Researcher: The target is a Peptidase M15A C-terminal domain-containing protein from Prevotellaceae: MKTIFDATMRLSEHFTLGEMCYSATAEAKKIPNIPLKQHITAMQNLCERCLEPVRCQLGLPIKVNSGYRCQLLNQMVGGVPTSQHLKGEAADITIPRSHRPFGHPTDEQAARLLLKYAEQYADFDQLILEHRGNSWWVHISCRIDFRKNRKQVLKM

The starting minibinder is: MTKEEIKEILRAYFKIVKKNPEELERFLLVVDFFGNEKKAKEALEELKKDPEIRPITEEAEAILNQ

Co-folded model of the target and the binder:
């Protein structure tokens, strides 16, 4: 059977394969960030158990800055070899600036709001508040075997 | 994409395949990503000269040529 990468494929009601595989680094460096079937299954699980419930309760769109990373991309961004992004189990997410509520205009304020909703409504393995300089985001993951999710919350 | 860009991406990819042979499953999708099969074949010819990845390069060439 021929495997076809269809960026318009819906992984869940509001999330597509294309956006879950998008990377600004991959675009800039022309890296083919192409998942295998097992990674797509993991991304569907992440979308259904984490991203969709959070989006529903938050009532705002969620932007995926980085989802699946192939090994080459993960090396280029300095990701650890054990990263759940390599498995399709993780995403780095933000609230798009155009949709941030009054009182949460900064990257940090929006990420903290997103973290609060994710902690309450997602079935996550790891939930990490991350930043680099003035850029802030939430790292969220979910294991395929969701019964083994650690429910770990970190602020870095 | 230029042949040199394709060649360097394939070199890095084949080093990963060396350690993770299952990664070769996406090779044809990687070639489709480049959008230029002729340049990919030319890059493979040059990569056969790299002894670190030559067996994998030859396997990939066979896959592309059917």
């Amino acid at each position: 059977m021929k495997t076809i990468f269809d960026a318009t494929m819906r992984l869940s009601e509001h999330f597509t394969l294309g956006e879950m595989c998008y990377s600004a680094t991959a675009e800039a460096k022309k890296i083919p960030n192409i998942p295998l079937k097992q990674h797509i299954t993991a991304m569907q699980n992440l979308c259904e158990r984490c991203l969709e419930p959070v989006r529903c309760q938050l009532g705002l769109p969620i932007k995926v800055n980085s989802g699946y990373r192939c090994q080459l991309l993960n090396q280029m961004v300095g990701g650890v070899p054990t990263s759940q992004h390599l498995k399709g189990e993780a995403a780095d997410i933000t609230i798009p600036r155009s949709h941030r509520p009054f009182g949460h205009p900064t990257d940090e304020q929006a990420a903290r709001l997103l973290l609060k909703y994710a902690e309450q409504y997602a079935d996550f393995d790891q939930l990490i508040l991350e930043h680099r300089g003035n850029s802030w985001w939430v790292h969220i993951s979910c294991r395929i075997d969701f019964r083994k999710n650690r429910k770990q919350v970190l602020k870095m | 994409m230029t042949k040199e860009e394709i060649k360097e991406i394939l070199r890095a990819y084949f080093k990963i395949v060396k350690k993770n042979p299952e990664e070769l499953e996406r090779f044809l999708l990687v070639v489709d990503f480049f959008g230029n099969e002729k340049k990919a074949k030319e890059a493979l010819e040059e990569l056969k000269k790299d002894p670190e990845i030559r067996p994998i390069t030859e396997e990939a060439e066979a896959i592309l040529n059917q």

Modeller: Every structure, and every gain, loss or unchanged outcome, is computed rather than measured.

Researcher: What would you expect from M1I+E5H+R26W in the binder?

Modeller: Expect weaker binding. Originally, binder M1 and E5 contact target K30, E5 through a salt bridge, while binder R26 hydrogen-bonds to target Y68 and the I34 backbone. The variant has no reliable pose, so blaming those polar losses is an inference.

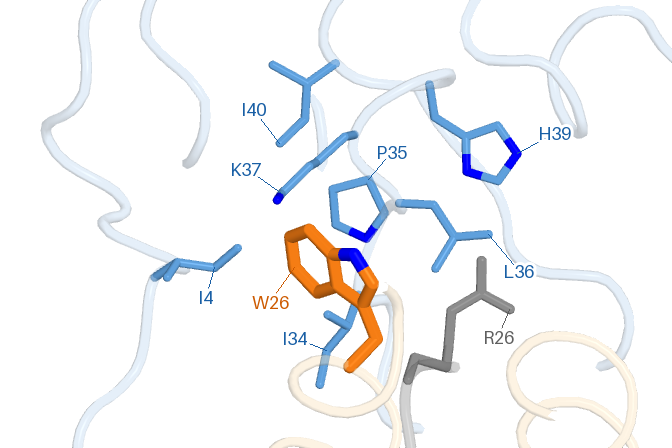
R26W near target I34, P35 and L36, with the old side chain gray, the new one orange and target residues blue. In every panel, a dashed line is a polar contact in that particular model; some don't hold up in repeat predictions, and the text doesn't count them.

Researcher: Does M1S+R26V+V30Y bind more tightly than the baseline, still our starting design?

Modeller: No, less tightly, by prediction. Binder V30 rests against target P32, where tyrosine may be too bulky, but no dependable placement emerges to separate the substitutions.

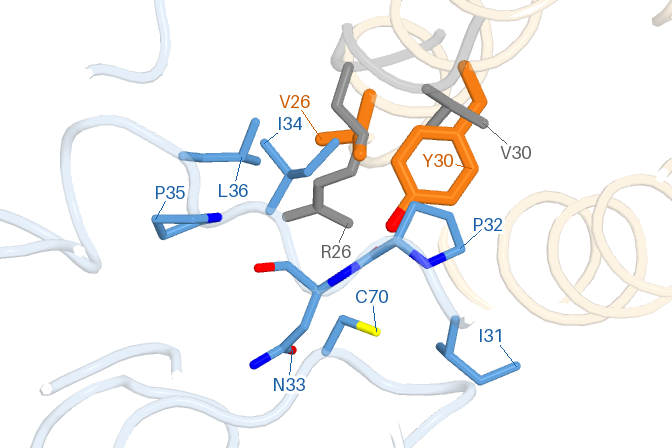
R26V+V30Y laid onto the earlier pose, near target P32, I34 and L36.

Researcher: Would R26V+L29Q+K49N bind less well than the baseline?

Modeller: No, it is predicted to bind far better, and becomes the baseline. Binder V26 trades arginine's hydrogen bonds for hydrophobic packing against target I34 and L36. Binder Q29 keeps leucine's contacts with target T3 and I34 but loses I4; position 49 makes no lasting contact. Binder E22 now reaches target L36, and binder E25 hydrogen-bonds to the target's K37 backbone. Compact valine may let helix 2 settle better, though R26V also featured in the previous, losing round.

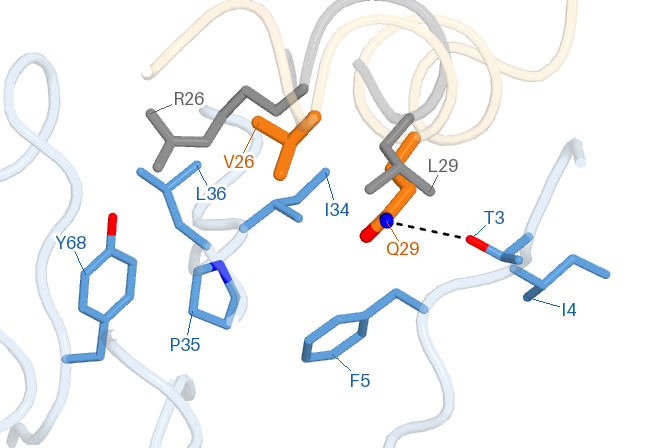
L29Q+R26V beside target T3, I4, I34 and L36.

Researcher: Would ordering A12P+N20D+V30I give me a better binder?

Modeller: No, a far worse one is predicted, in a different pose. Binder residue 12 leaves target L72 and only grazes L36. Binder D20 swaps a hydrogen bond to target Q71 for a salt bridge with K37, and binder residue 30 moves from target P32 to I4 and I34. Proline may distort helix 1.

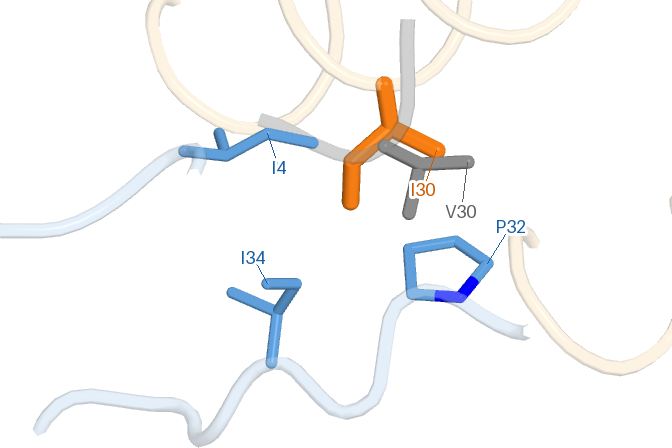
V30I with target I4, P32 and I34.

Researcher: Characterise the effect of A12V+E25W+V26L.

Modeller: Strongly unfavourable: predicted binding suffers, and the pose is uncertain. Larger side chains may crowd target L72, I34 and L36, while tryptophan removes the binder carboxylate that bonds to the target's K37 backbone.

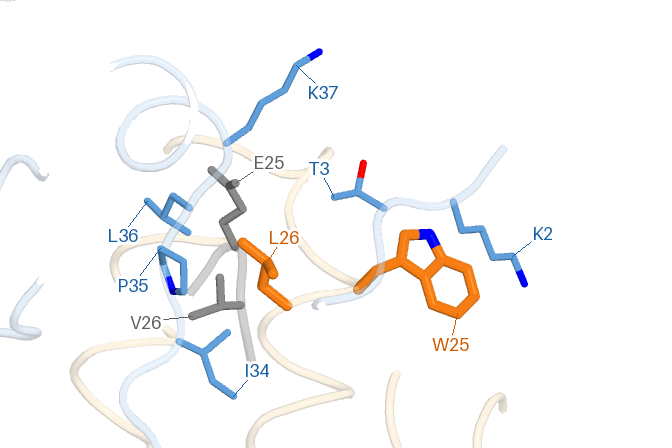
V26L+E25W near target I34, L36 and K37.

Researcher: Will V30I+I56V+T57A let the binder engage more strongly?

Modeller: Yes, more strongly as modelled, and these substitutions join the baseline. Binder I30 sits against target P32 as valine does, while positions 56 and 57, in helix 4, have no stable contact before or after. Hydrogen bonds appear from binder E23 to target Q71 and from binder Q29 to the target's F5 backbone. Isoleucine may fill the space better, but no variant isolates its contribution.

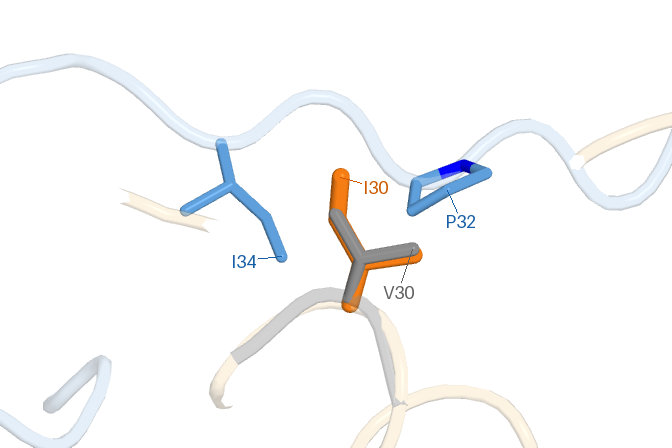
V30I beside target P32 and I34.

Researcher: What would you expect from M1Y+E25F+F33K?

Modeller: Expect much weaker binding, with no trustworthy pose. Binder F33 covers target K30, I31 and P32; lysine would replace that ring with a positive charge near the target's own. Phenylalanine at binder position 25 also cannot reproduce glutamate's hydrogen bond.

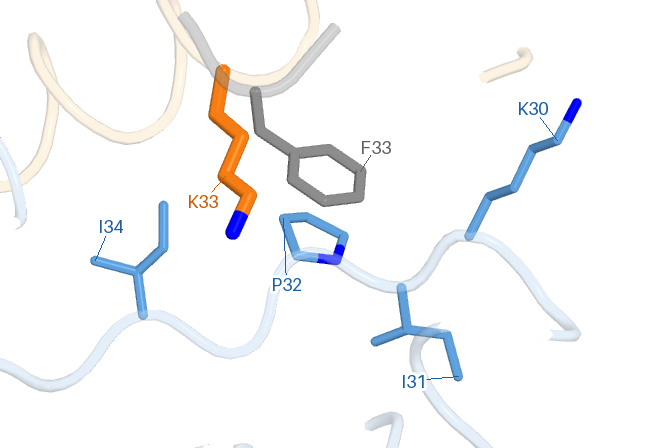
F33K near target K30, I31 and P32.

Researcher: Does V26I+L28F+I30E bind more tightly than the baseline?

Modeller: No, far less tightly, by prediction. Binder V26 and I30 meet nonpolar target residues, whereas binder L28 only brushes target M1. Placement is unresolved, but a charge against target P32 is a plausible cost.

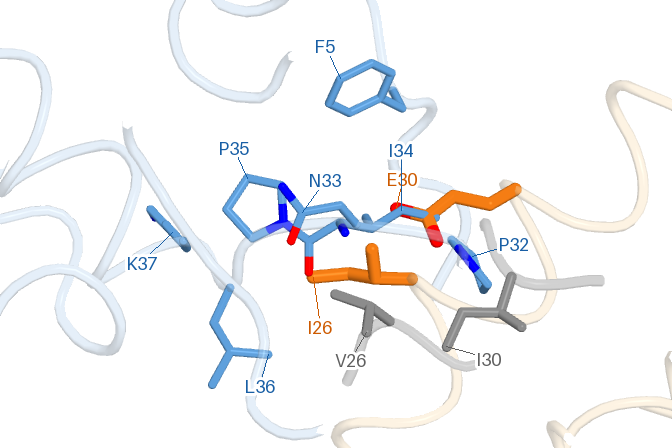
I30E+V26I laid onto the earlier pose, near target P32, I34 and L36.

Researcher: Would A12F+V26P+F33E bind less well?

Modeller: Yes, far less well, as computed. Without a reliable pose, I can only infer that phenylalanine crowds target L72, proline disturbs binder helix 2, and glutamate poorly replaces the ring over target I31 and P32.

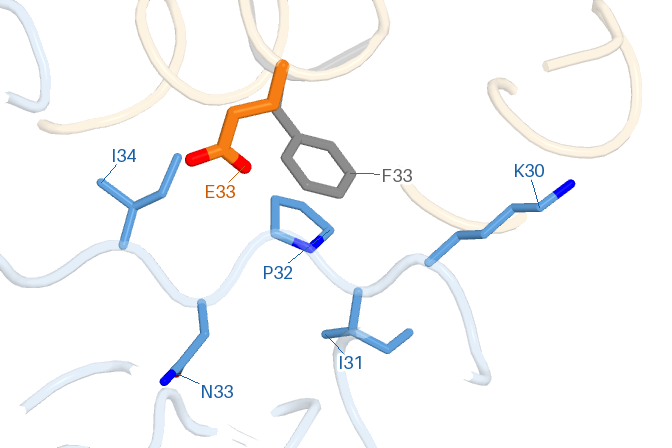
F33E laid onto the earlier pose, near target K30, I31 and P32.

Researcher: Would ordering M1H+I16K+E23P give me a better binder?

Modeller: No, expect a much worse one, with no settled placement. Binder I16 lies against target Q71 and L72, where lysine may pack poorly. Proline removes the binder side chain that bonds to target Q71.

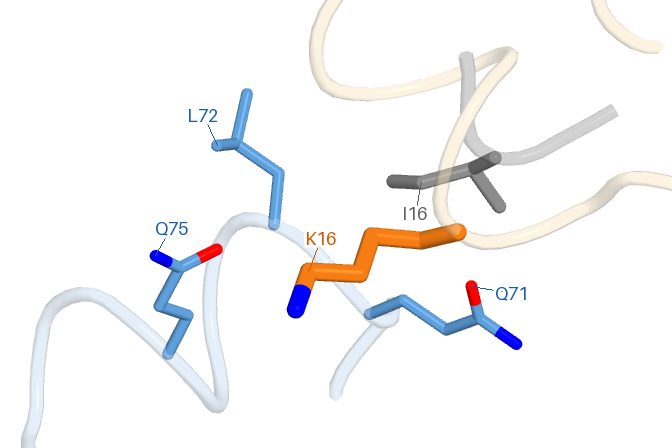
I16K beside target Q71, L72 and Q75.

Researcher: Characterise the effect of I9W+E23I+Q29S.

Modeller: Very unfavourable in the predictions. Binder W9 keeps target P32 and adds L72, and binder F34 gains target P32. However, binder I23 loses the bond to target Q71 and merely skims L36, while binder S29 retains target T3 and I34 without the F5 backbone bond. Added packing apparently fails to replace those hydrogen bonds.

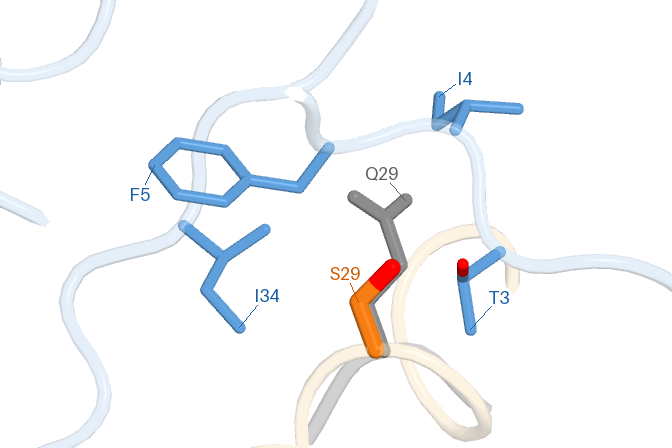
Q29S with target T3, F5 and I34.

Researcher: Will E5Y+N20D+E25V let the binder engage more strongly?

Modeller: No, far less strongly, as modelled. Binder N20 hardly reaches target Q71, but the replaced glutamates supply the salt bridge to target K30 and the K37 backbone bond. Their removal may be costly, though the new contacts are uncertain.

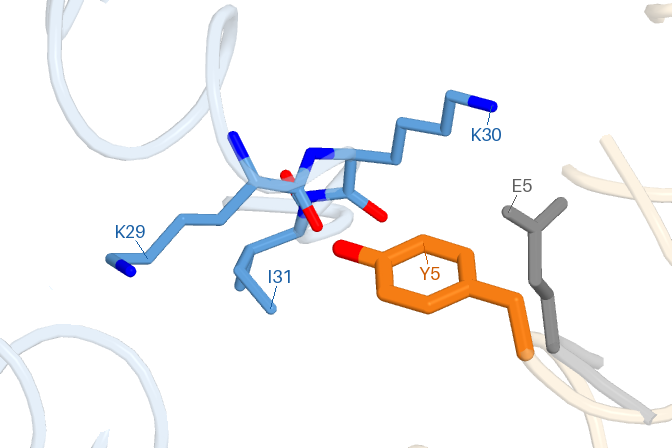
E5Y laid onto the earlier pose, near target K29, K30 and I31.

Researcher: What would you expect from I16T+E23I+Q29Y?

Modeller: Expect much weaker binding. No convincing pose emerges, but threonine offers target L72 less hydrophobic surface, and the other substitutions replace the binder's hydrogen-bond partners for target Q71 and F5.

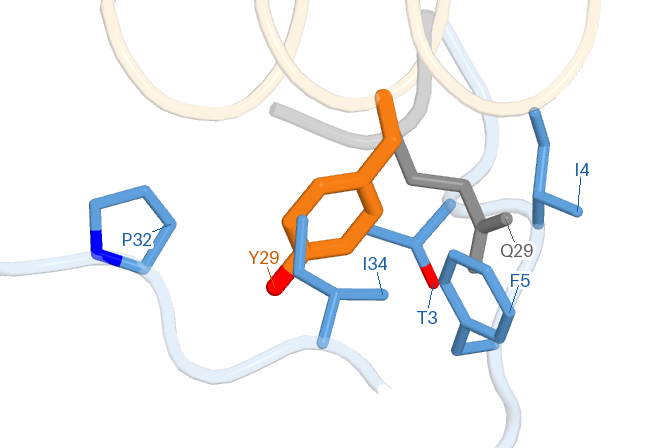
Q29Y near target T3, F5 and I34.

Researcher: Does E23Y+V26Q+F33Y bind more tightly?

Modeller: No, predicted binding is far looser. Binder Y33 preserves phenylalanine's contacts, and binder Q26 adds hydrogen bonds to the target backbone at I34 and P35. Yet binder Y23 leaves target Q71 for L36 and H39, and binder E25 and Q29 lose their backbone bonds. The new bonds may come at the expense of a better arrangement.

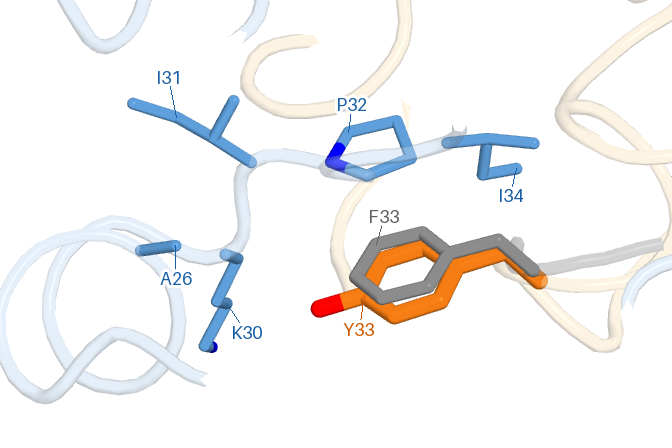
F33Y beside target K30, I31 and P32.

Researcher: Would A12P+L28P+K38E bind less well?

Modeller: Yes, far less well, by prediction. Binder P12 still meets target L72, binder residue 28 loses its faint touch on target M1, and position 38 remains without stable contact. The hydrogen bonds from binder E23 and Q29 disappear, suggesting that prolines distort the helices presenting the interface.

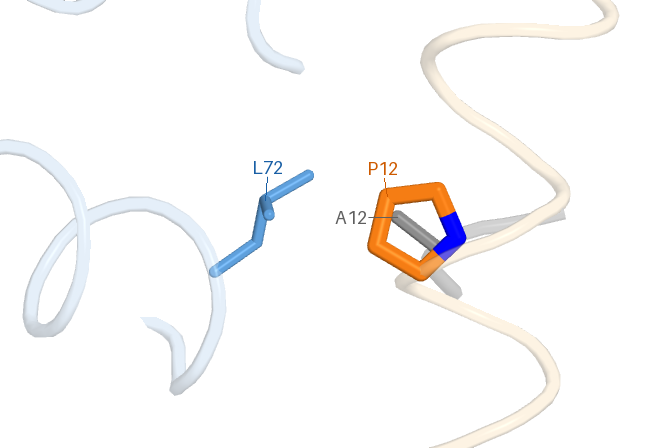
A12P beside target L72.

Researcher: Would ordering E22W+I30M+F33A give me a better binder?

Modeller: No, a much worse one is predicted. Binder residue 22 loses its slight contact with target L36. Binder M30 and A33 keep target P32, but alanine misses K30 and I31. The pose shifts: despite new contacts, such as binder I16 with target Q75, binder V26 loses target I34 and binder E25 its backbone bond. Removing the ring may loosen an anchor.

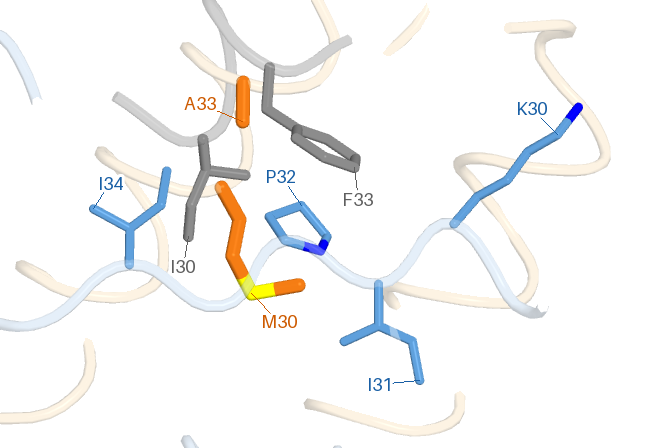
F33A+I30M near target K30, I31, P32 and I34.

Researcher: Characterise the effect of N20D+V26Y+Q29G.

Modeller: Sharply unfavourable as computed, with placement unclear. Tyrosine may overfill valine's space against target I34 and L36. Glycine removes the side chain reaching target T3, F5 and I34, and may destabilise binder helix 2.

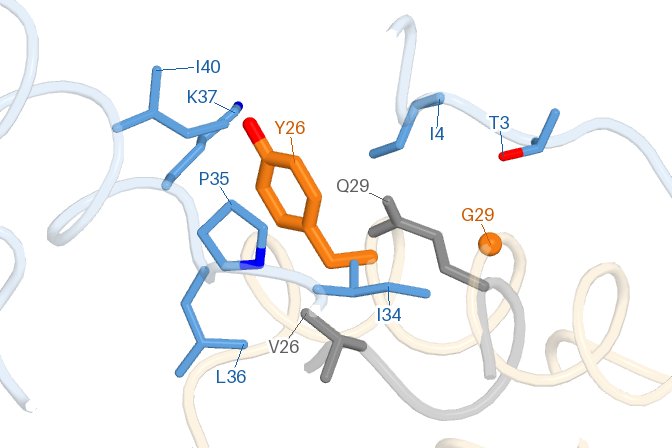
V26Y+Q29G near target T3, I34 and L36.

Researcher: Will E23F+Q29A+F33H let the binder engage more strongly?

Modeller: No, expect far weaker engagement. Binder F23 exchanges the target Q71 bond for packing against L36 and H39. Binder A29 loses the target F5 bond and scarcely reaches T3 and I34. Binder H33 retains only target P32, which binder F34 now also meets. Lost hydrogen bonds and reduced coverage probably both contribute.

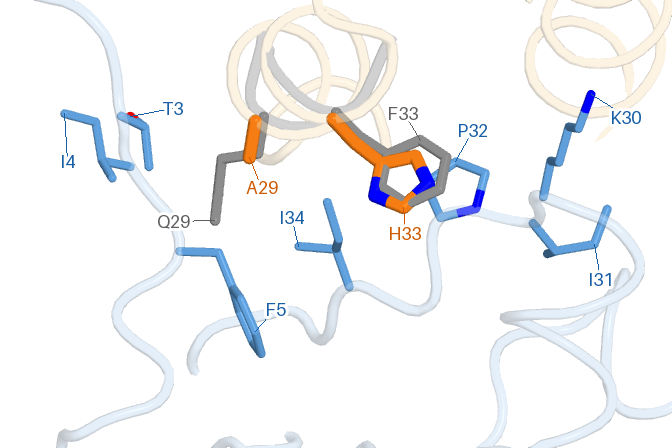
F33H+Q29A near target T3, F5, K30 and P32.

Researcher: Which design is best overall?

Modeller: The one carrying R26V+L29Q+K49N and V30I+I56V+T57A, predicted to bind far better than the start, with a confidently modelled interface: MTKEEIKEILRAYFKIVKKNPEELEVFLQIVDFFGNEKKAKEALEELKNDPEIRPVAEEAEAILNQ

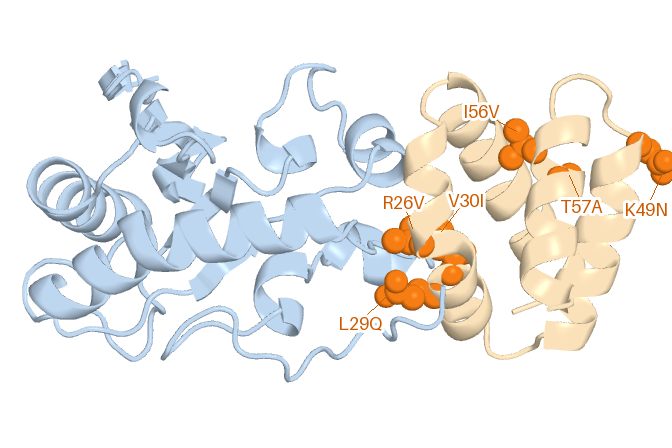
The final complex, target pale blue and binder pale orange, with side chains that differ from the start as orange spheres.

Researcher: What does this target want from a binder?

Modeller: The predictions favour hydrophobic packing from binder helix 2 along the target's K30 to L36 loop: compact V26 against target I34 and L36, aliphatic I30 against target P32, and aromatic F33 across target K30, I31 and P32. On binder helix 1, I9 meets target P32, while small A12 and aliphatic I16 meet target L72.

Around that patch, they favour polar side chains with enough reach: binder E23 for target Q71, binder E25 and Q29 for the target backbone at K37 and F5 respectively, and binder E5 for target K30.

They disfavour helical prolines, charges at the hydrophobic positions, extra bulk at binder positions 12 and 26, and trading those hydrogen bonds for more packing. Because every round combines substitutions, each single-position preference remains an inference.